Shaping a nanobody against a DUF753 domain-containing protein

The surface this nanobody covers, on a DUF753 domain-containing protein from Bdelloidea, combines a leucine-rich helix with neighbouring strands and polar loops.

Target sequence: MCLASASAGWCYQCDSRNPRCGMQIDQTIGIDKTPCNGQCYTYLRKNILYRGCSWEHGFMTAQTTFTAVYEKDGLWLFCDTPLCNSNAAPIMDEILLSILNNP

Starting nanobody: QVQLVESGGGLVQAGGSLRLSCVVSGSVDGILLMGWYRQAPGKQRELVAAILPSGRLYYVDSVKGRFTISKDNAKKTVYLQMNSLKPEDTADYFCNLLEYKGNIEQVWGQGTQVTVSS

Predicted structure:
Amino acid sequence: MCLASASAGWCYQCDSRNPRCGMQIDQTIGIDKTPCNGQCYTYLRKNILYRGCSWEHGFMTAQTTFTAVYEKDGLWLFCDTPLCNSNAAPIMDEILLSILNNP
Amino acid sequence: QVQLVESGGGLVQAGGSLRLSCVVSGSVDGILLMGWYRQAPGKQRELVAAILPSGRLYYVDSVKGRFTISKDNAKKTVYLQMNSLKPEDTADYFCNLLEYKGNIEQVWGQGTQVTVSS
């Protein structure tokens, strides 16, 4: 029954060049998903938001969920439940706005 | 080495409008977001507007409904349209960006002066 001890199981896999894979996924029809034994991620670099499974990029050690990780010239957020990477944009906004207001 | 160049400031009467521009040059890899700050004489620099990663626009309360931030990715330019200007909007306006180059770093332009006369 409980097969996903530290893994998300499934993640959205797309990027924001697809208009349905923007900062928030509202409609799931036609959005790719990937099986994932690691965490789901959302990754912002150069105004493109990427989604996928953390193991795709060598993040083999679990990261604290919804806490900013700065790697590979961008901002990463991770989460541990199925398809949890649908709506990371509000958290990214808050993190970056906090940086702007506290230089 | 990213550089920011602001333009569009000047002297305008209260109720008038100005459009500020910020042109980004150099390498743009690692840019997380861009915004506008202002600093009046004797005051702390304050964030005026920013384009957030969600696409949401941030404005400080004192300019909501009067200022609009936008960008043109092809021209690598960020704009601040300032309408219904008031004397309290008088300040140096600075374009700013956040980038990641091993750490989060801010890059600042030289600023452009906006003076609103009564």
């Amino acid at each position: 029954m409980c097969l996903a001890s530290a893994s998300a199981g499934w993640c959205y896999q797309c990027d924001s060049r697809n208009p349905r894979c923007g900062m928030q996924i509202d409609q799931t029809i036609g959005i790719d998903k990937t099986p994932c034994n690691g965490q789901c991620y959302t990754y912002l670099r150069k105004n493109i938001l990427y989604r996928g499974c953390s193991w795709e990029h060598g993040f083999m050690t679990a990261q604290t969920t919804f806490t900013a990780v700065y790697e590979k010239d961008g901002l990463w957020l991770f989460c541990d439940t199925p398809l949890c990477n649908s709506n990371a944009a509000p958290i990214m906004d808050e993190i970056l706005l906090s940086i702007l207001n506290n230089p | 080495q990213v550089q920011l160049v602001e333009s569009g400031g000047g002297l305008v009467q209260a109720g008038g409008s100005l459009r500020l521009s910020c042109v980004v040059s150099g390498s743009v890899d690692g840019i997380l977001l861009m915004g506008w700050y202002r600093q009046a004489p004797g005051k702390q620099r304050e964030l005026v507007a920013a384009i957030l990663p969600s696409g949401r626009l941030y404005y400080v309360d004192s300019v909501k409904g009067r200022f609009t931030i936008s960008k043109d990715n092809a021209k690598k330019t960020v704009y601040l349209q300032m309408n219904s200007l008031k004397p309290e909007d008088t300040a140096d306006y600075f374009c700013n960006l956040l980038e990641y180059k091993g750490n989060i770093e801010q890059v600042w332009g030289q600023g452009t002066q906006v003076t609103v006369s009564s």

Residues are numbered sequentially along each chain, not by an antibody scheme, and every substitution is in the nanobody. All structures and effects here are computed, and none has been confirmed by experiment. Each candidate is compared with the parent, the best design so far.

Problem. How does K101D, a charge reversal in CDR3, compare with the starting design?

Solution. The predicted effect is neutral, and the parent stays. K101 has no consistent contact, and the aspartate only grazes target K46. Nearby, binder Y100 trades its backbone hydrogen-bond partner, target Y70, for D73 and G74, with no net benefit.

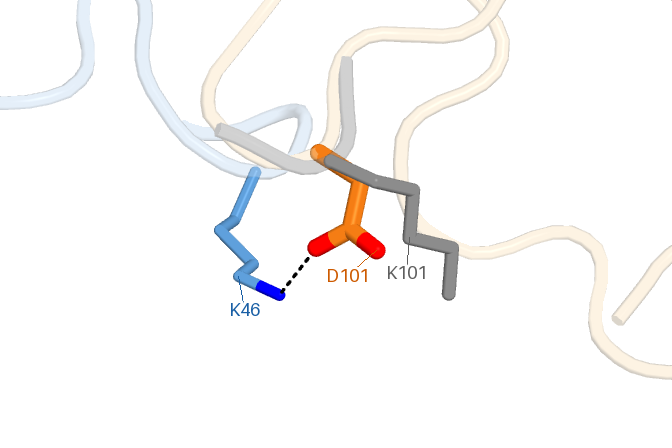
K101D near target K46, with the parent overlaid on the new pose, the old side chain gray, the new one orange and target residues blue. Here and below, any dashes link polar atoms that lie close in one sampled model; some don't hold up in repeat predictions, and the text doesn't count them.

Problem. What do V28Y in CDR1 and R56H in CDR2 do together?

Solution. The candidate comes out behind in the prediction and has no reliable pose. In the parent, V28 only brushes target K46, and R56 brushes target D93 and L97. Such light contacts do not explain the loss.

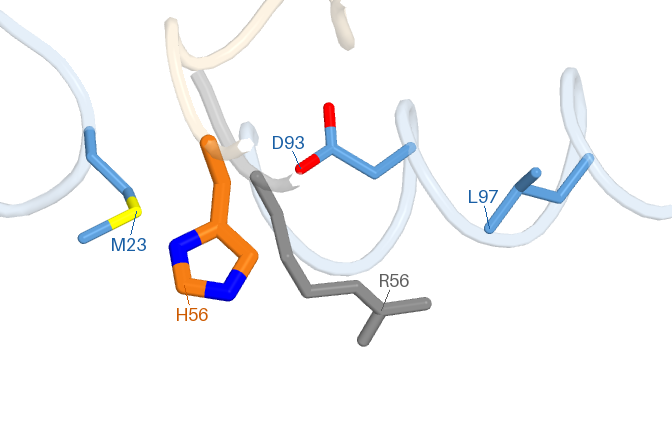
R56H with target M23, D93 and L97.

Problem. What follows from S54A, which removes a hydroxyl from CDR2?

Solution. The predicted effect is negative, and the pose becomes uncertain. S54 rests against target M23 and hydrogen-bonds to target D93 through both backbone and side chain. Alanine cannot make the side-chain bond, which probably helps fix the loop on the helix.

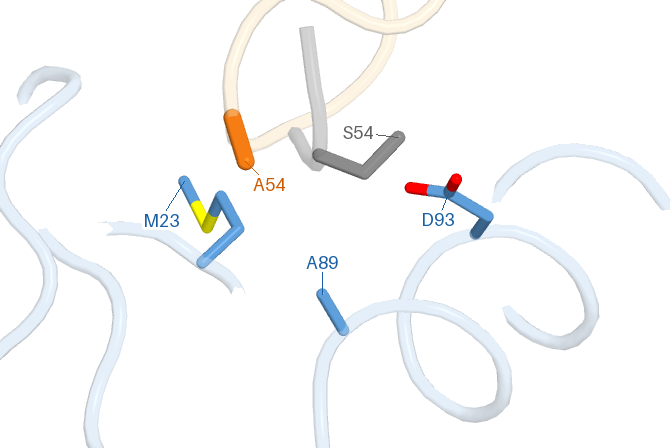
S54A on the parent's pose, with target M23, A89 and D93.

Problem. How does P53A in CDR2 fare alongside Q106E in CDR3?

Solution. The two designs finish level in the prediction, so the parent remains. The candidate adopts a different pose. Where P53 lies against target L44 and L96, A53 meets A89 and bonds through its backbone to D93. Position 106 loses a faint contact with target I99.

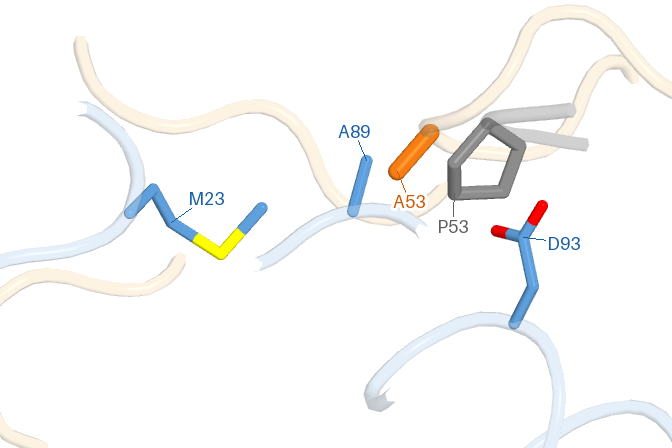
P53A with target M23, A89 and D93, the parent overlaid on the new pose.

Problem. What happens with I31Q in CDR1 and L52H in CDR2?

Solution. The predicted effect is strongly negative, with no dependable pose. I31 only skims target K46 and N47, while L52 sits against target D93. Both substitutions make a hydrophobic position more polar, and their shares of the loss cannot be separated.

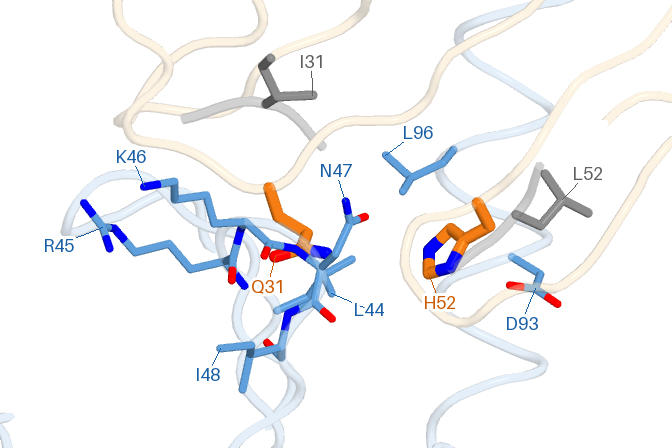
L52H and I31Q on the parent's pose, with target K46, N47, D93 and L96.

Problem. How do two larger side chains, L33W in CDR1 and S54L in CDR2, affect the design?

Solution. The prediction is essentially unchanged, and neither is kept. In a shifted pose, W33 adds target L97 to the L96 and L100 that leucine already reaches. L54 gives up the bonds to target D93 but contacts S16, G22, M23 and N47, with a backbone bond to N47. These gains may offset the missing serine and the helix contacts lost by binder L47, L52 and Y58.

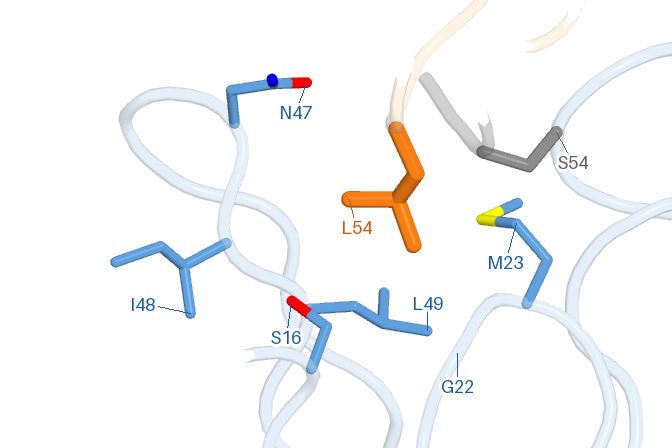
S54L with target S16, G22, M23 and N47, the parent overlaid on the new pose.

Problem. What comes of S54E in CDR2 with Y100R in CDR3?

Solution. This candidate comes out far behind in the prediction and cannot be placed reliably. Glutamate would put a negative charge beside target D93, the serine's hydrogen-bond partner. Arginine removes a ring that lies against target Y70 and D73. Either change could be responsible.

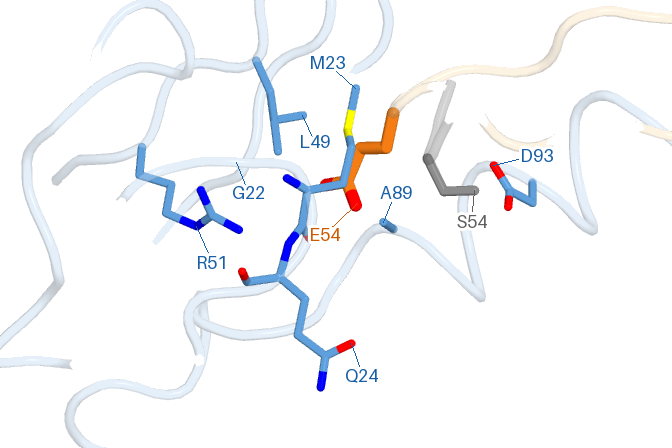
S54E on the parent's pose, with target M23, A89 and D93.

Problem. Where does D29G in CDR1, paired with Y100W in CDR3, leave the design?

Solution. It falls behind in the prediction, its pose unresolved. Glycine forfeits the salt bridges from D29 to target R45 and K46. Tryptophan stays aromatic but is bulkier and lacks the hydroxyl of Y100, a residue that bonds to the backbone of target Y70. Neither loss is tested alone.

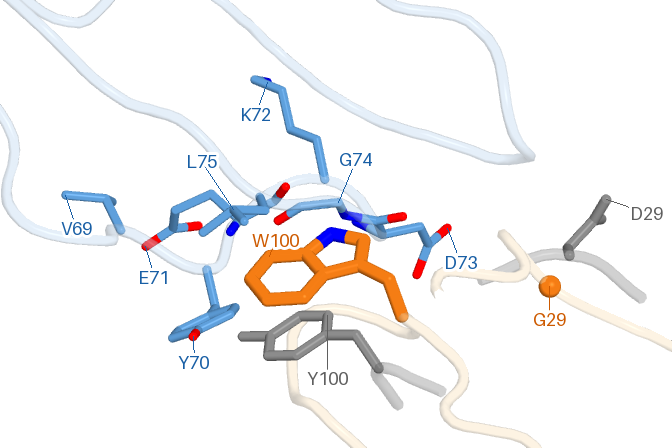
Y100W and D29G on the parent's pose, with target Y70, D73, G74 and L75.

Problem. What is the effect of D29Y in CDR1 plus L52N in CDR2?

Solution. The predicted effect is heavily negative, and no clear pose emerges. The acid facing target R45 and K46 is gone again, and the leucine against target D93 again turns polar. The pattern suggests that one or both original residues matter.

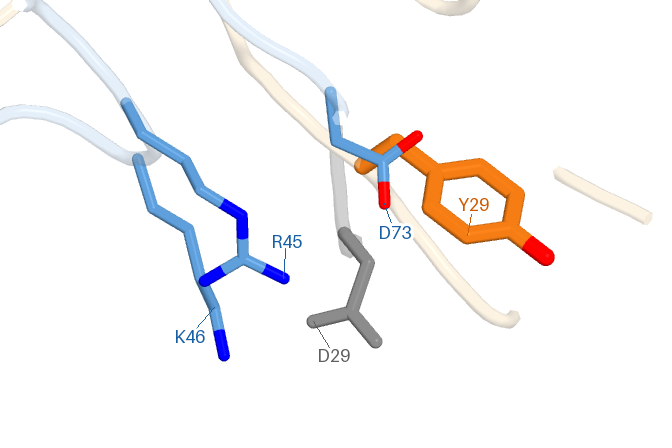
D29Y on the parent's pose, with target R45, K46 and D73.

Problem. How does G30R in CDR1 perform with S54G in CDR2?

Solution. The pair lands far behind in the prediction, without a trustworthy pose. G30 hardly meets target D73, and arginine would add bulk and charge near the basic R45 and K46. Glycine at 54 drops the side-chain bond to target D93 and may also loosen the loop.

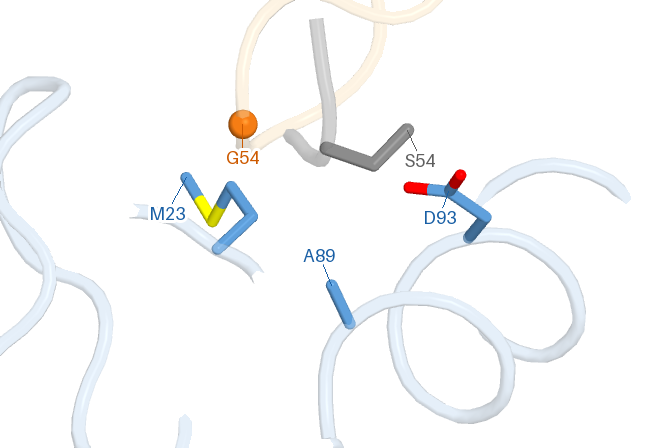
S54G on the parent's pose, with target M23, A89 and D93.

Problem. What do G102D and I104F, both in CDR3, bring?

Solution. The predicted effect is positive, and this candidate becomes the parent. G102 has no lasting contact, whereas D102 bonds through its backbone to target Y70. I104 lies against target Y70 and I99, while F104 only grazes L75 here. The pose shifts, bringing binder P53, L98 and Y100 against target M92, L96 and L44 respectively, as binder Y37 and L47 lose their contacts with target L100. The gain may come from this reseating, and belongs to the pair.

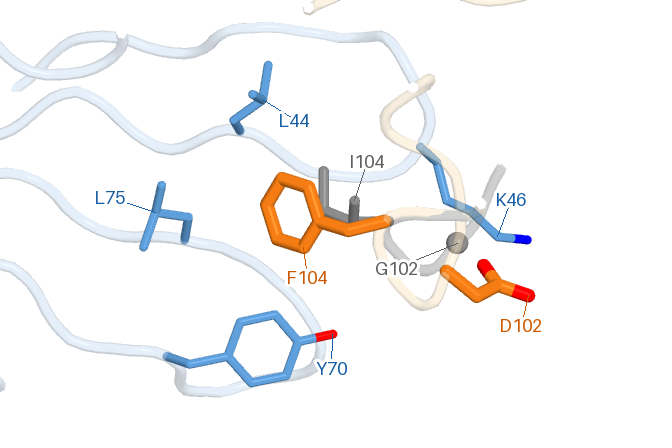
I104F and G102D with target L44, K46, Y70 and L75, the parent overlaid on the new pose.

Problem. What does G30I in CDR1 do on its own?

Solution. It comes out ahead in the prediction and is carried forward. Glycine merely brushes target N47, but isoleucine nestles against S16, G22, L44 and L49. A branched hydrocarbon plausibly fills space that glycine leaves open beside the two leucines. Binder L32 also gains target M92, and binder Y100 gains target L75.

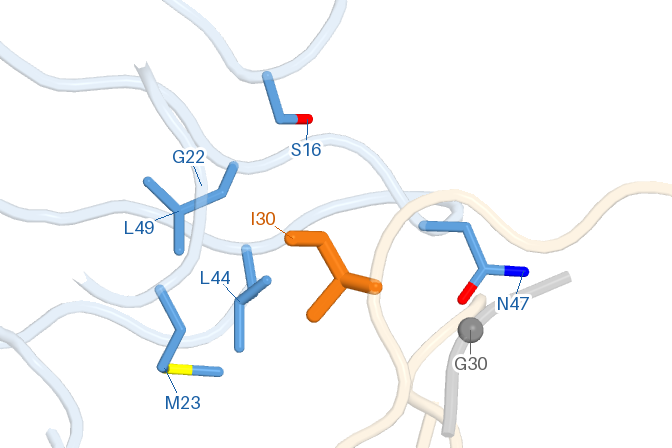
G30I with target S16, G22, L44 and L49.

Problem. How do I30M in CDR1 and F104L in CDR3 compare with this parent?

Solution. The predicted effect is sharply negative. M30 keeps target L44 and meets N47, but loses S16, G22 and L49. F104, which in this parent rests against target L75 and I99, gives way to a leucine that meets L96 instead. Both replacements are hydrophobic, so shape probably matters at one or both sites.

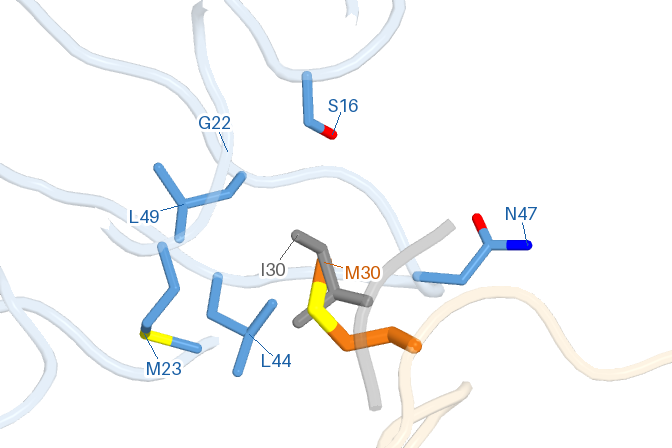
I30M with target S16, G22, L44, N47 and L49.

Problem. What results from E99I and F104H in CDR3?

Solution. The candidate trails by a wide margin in the prediction, and its placement is unreliable. Isoleucine cannot reproduce the side-chain hydrogen bonding of E99, which bonds to target N47. Histidine offers a smaller, more polar ring to the hydrophobic target L75 and I99. Both may contribute.

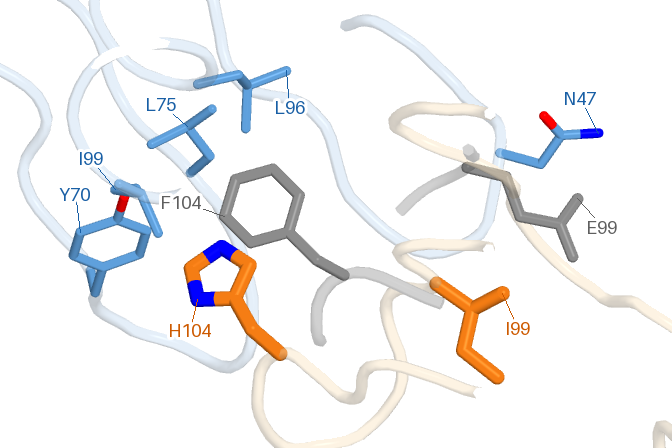
F104H and E99I with target N47, Y70, L75 and I99.

Problem. How does the single substitution I30R in CDR1 fare?

Solution. It comes out far behind in the prediction. Arginine contacts target N47 and abandons S16, G22, L44 and L49, while binder L32 and Y100 lose target M92 and L75. This isolates position 30 and suggests that a long, charged side chain cannot settle where isoleucine does.

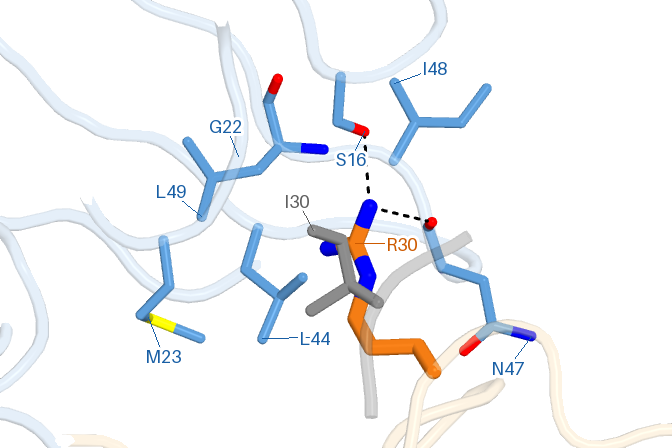
I30R with target S16, G22, L44, N47 and L49.

Problem. What happens when L32M in CDR1 and K101M in CDR3 introduce two methionines?

Solution. The predicted effect is negative, and large. Yet M32 keeps target L44 and M92 and adds M23 and L96, while M101 retains the lysine's backbone bond to target K46 and adds contact with N47. Binder Y100 does lose target L75, but the contacts do not account for so large a drop.

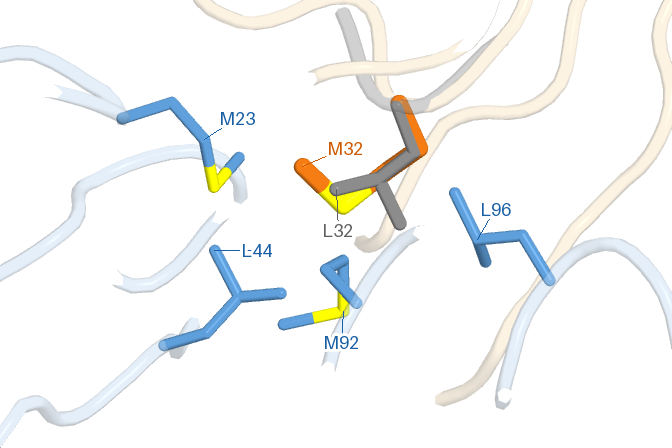
L32M with target M23, L44, M92 and L96.

Problem. What do K101T and F104I do to CDR3?

Solution. They put the candidate well behind in the prediction, with no settled pose. A branched threonine might disturb the backbone bond from position 101 to target K46. Returning to isoleucine at 104 removes the ring against target L75 and I99. The blame cannot be assigned to either alone.

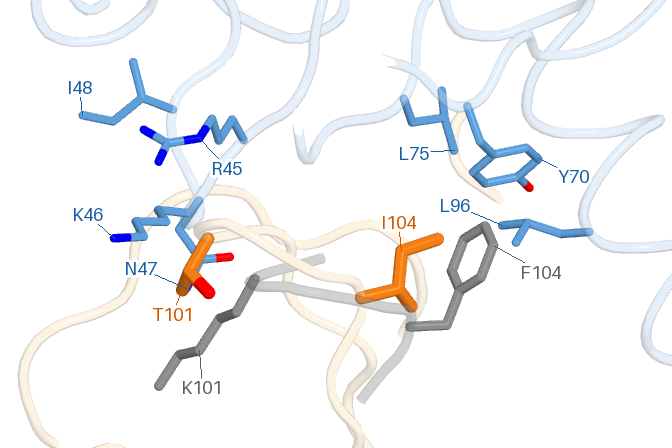
F104I and K101T on the parent's pose, with target K46, Y70, L75 and L96.

Problem. What is the outcome of Y58E in CDR2 with K101R in CDR3?

Solution. The candidate comes out ahead in the prediction, and both substitutions are kept. E58 lies against target L97, which Y58 only skims in the parent. R101 preserves the backbone bond to target K46 and also rests along K46 and N47. Binder D29 gains a backbone bond to target N47, while binder R56 loses a salt bridge to target E94. A closer fit on the target loop may help, though neither substitution is isolated.

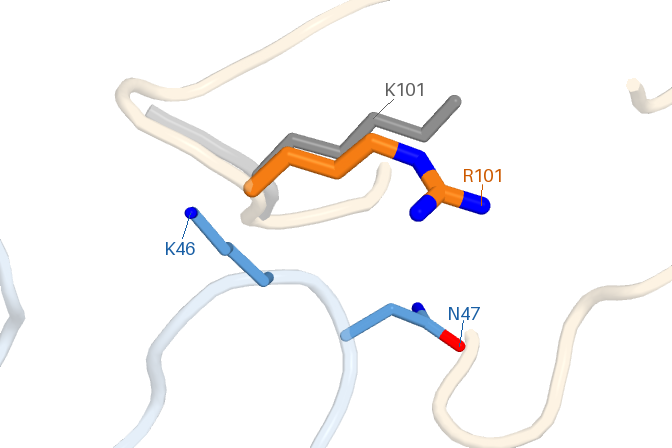
K101R with target K46 and N47.

The best design overall carries G30I, Y58E, K101R, G102D and I104F. It comes out far ahead of the start in the prediction, with a confidently modelled interface.

Final nanobody: QVQLVESGGGLVQAGGSLRLSCVVSGSVDIILLMGWYRQAPGKQRELVAAILPSGRLEYVDSVKGRFTISKDNAKKTVYLQMNSLKPEDTADYFCNLLEYRDNFEQVWGQGTQVTVSS

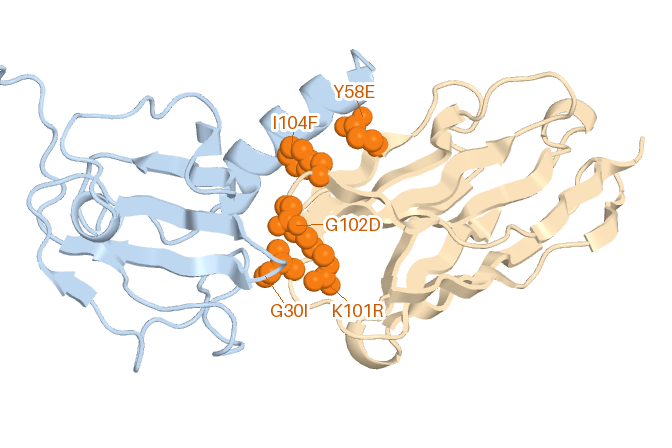
The final complex, with the target pale blue, the nanobody pale orange and side chains that differ from the start as orange spheres.

On this target, the predictions favor hydrophobic cover combined with a few well-placed hydrogen bonds. The clearest preference is for a branched hydrophobic residue, isoleucine, at binder position 30 against target L44 and L49. Aromatic Y100 and F104 cover target Y70 and L75, with F104 also reaching L96 and I99. Binder L32, L33, L47, L52 and P53 line the target helix, where the hydroxyl of S54 bonds to D93 and E58 meets L97. The target's K46–N47 loop is held by the side chain of binder E99 and the backbones of D29, I30, Y100 and R101.

The predictions argue against arginine at binder position 30 and against removing the hydroxyl at 54 without compensating contacts. On the weaker evidence of paired substitutions, they also discourage polar residues at 52, losing the acid at 29 or 99, and replacing Y100 or F104. Extra contacts alone do not ensure better predicted binding.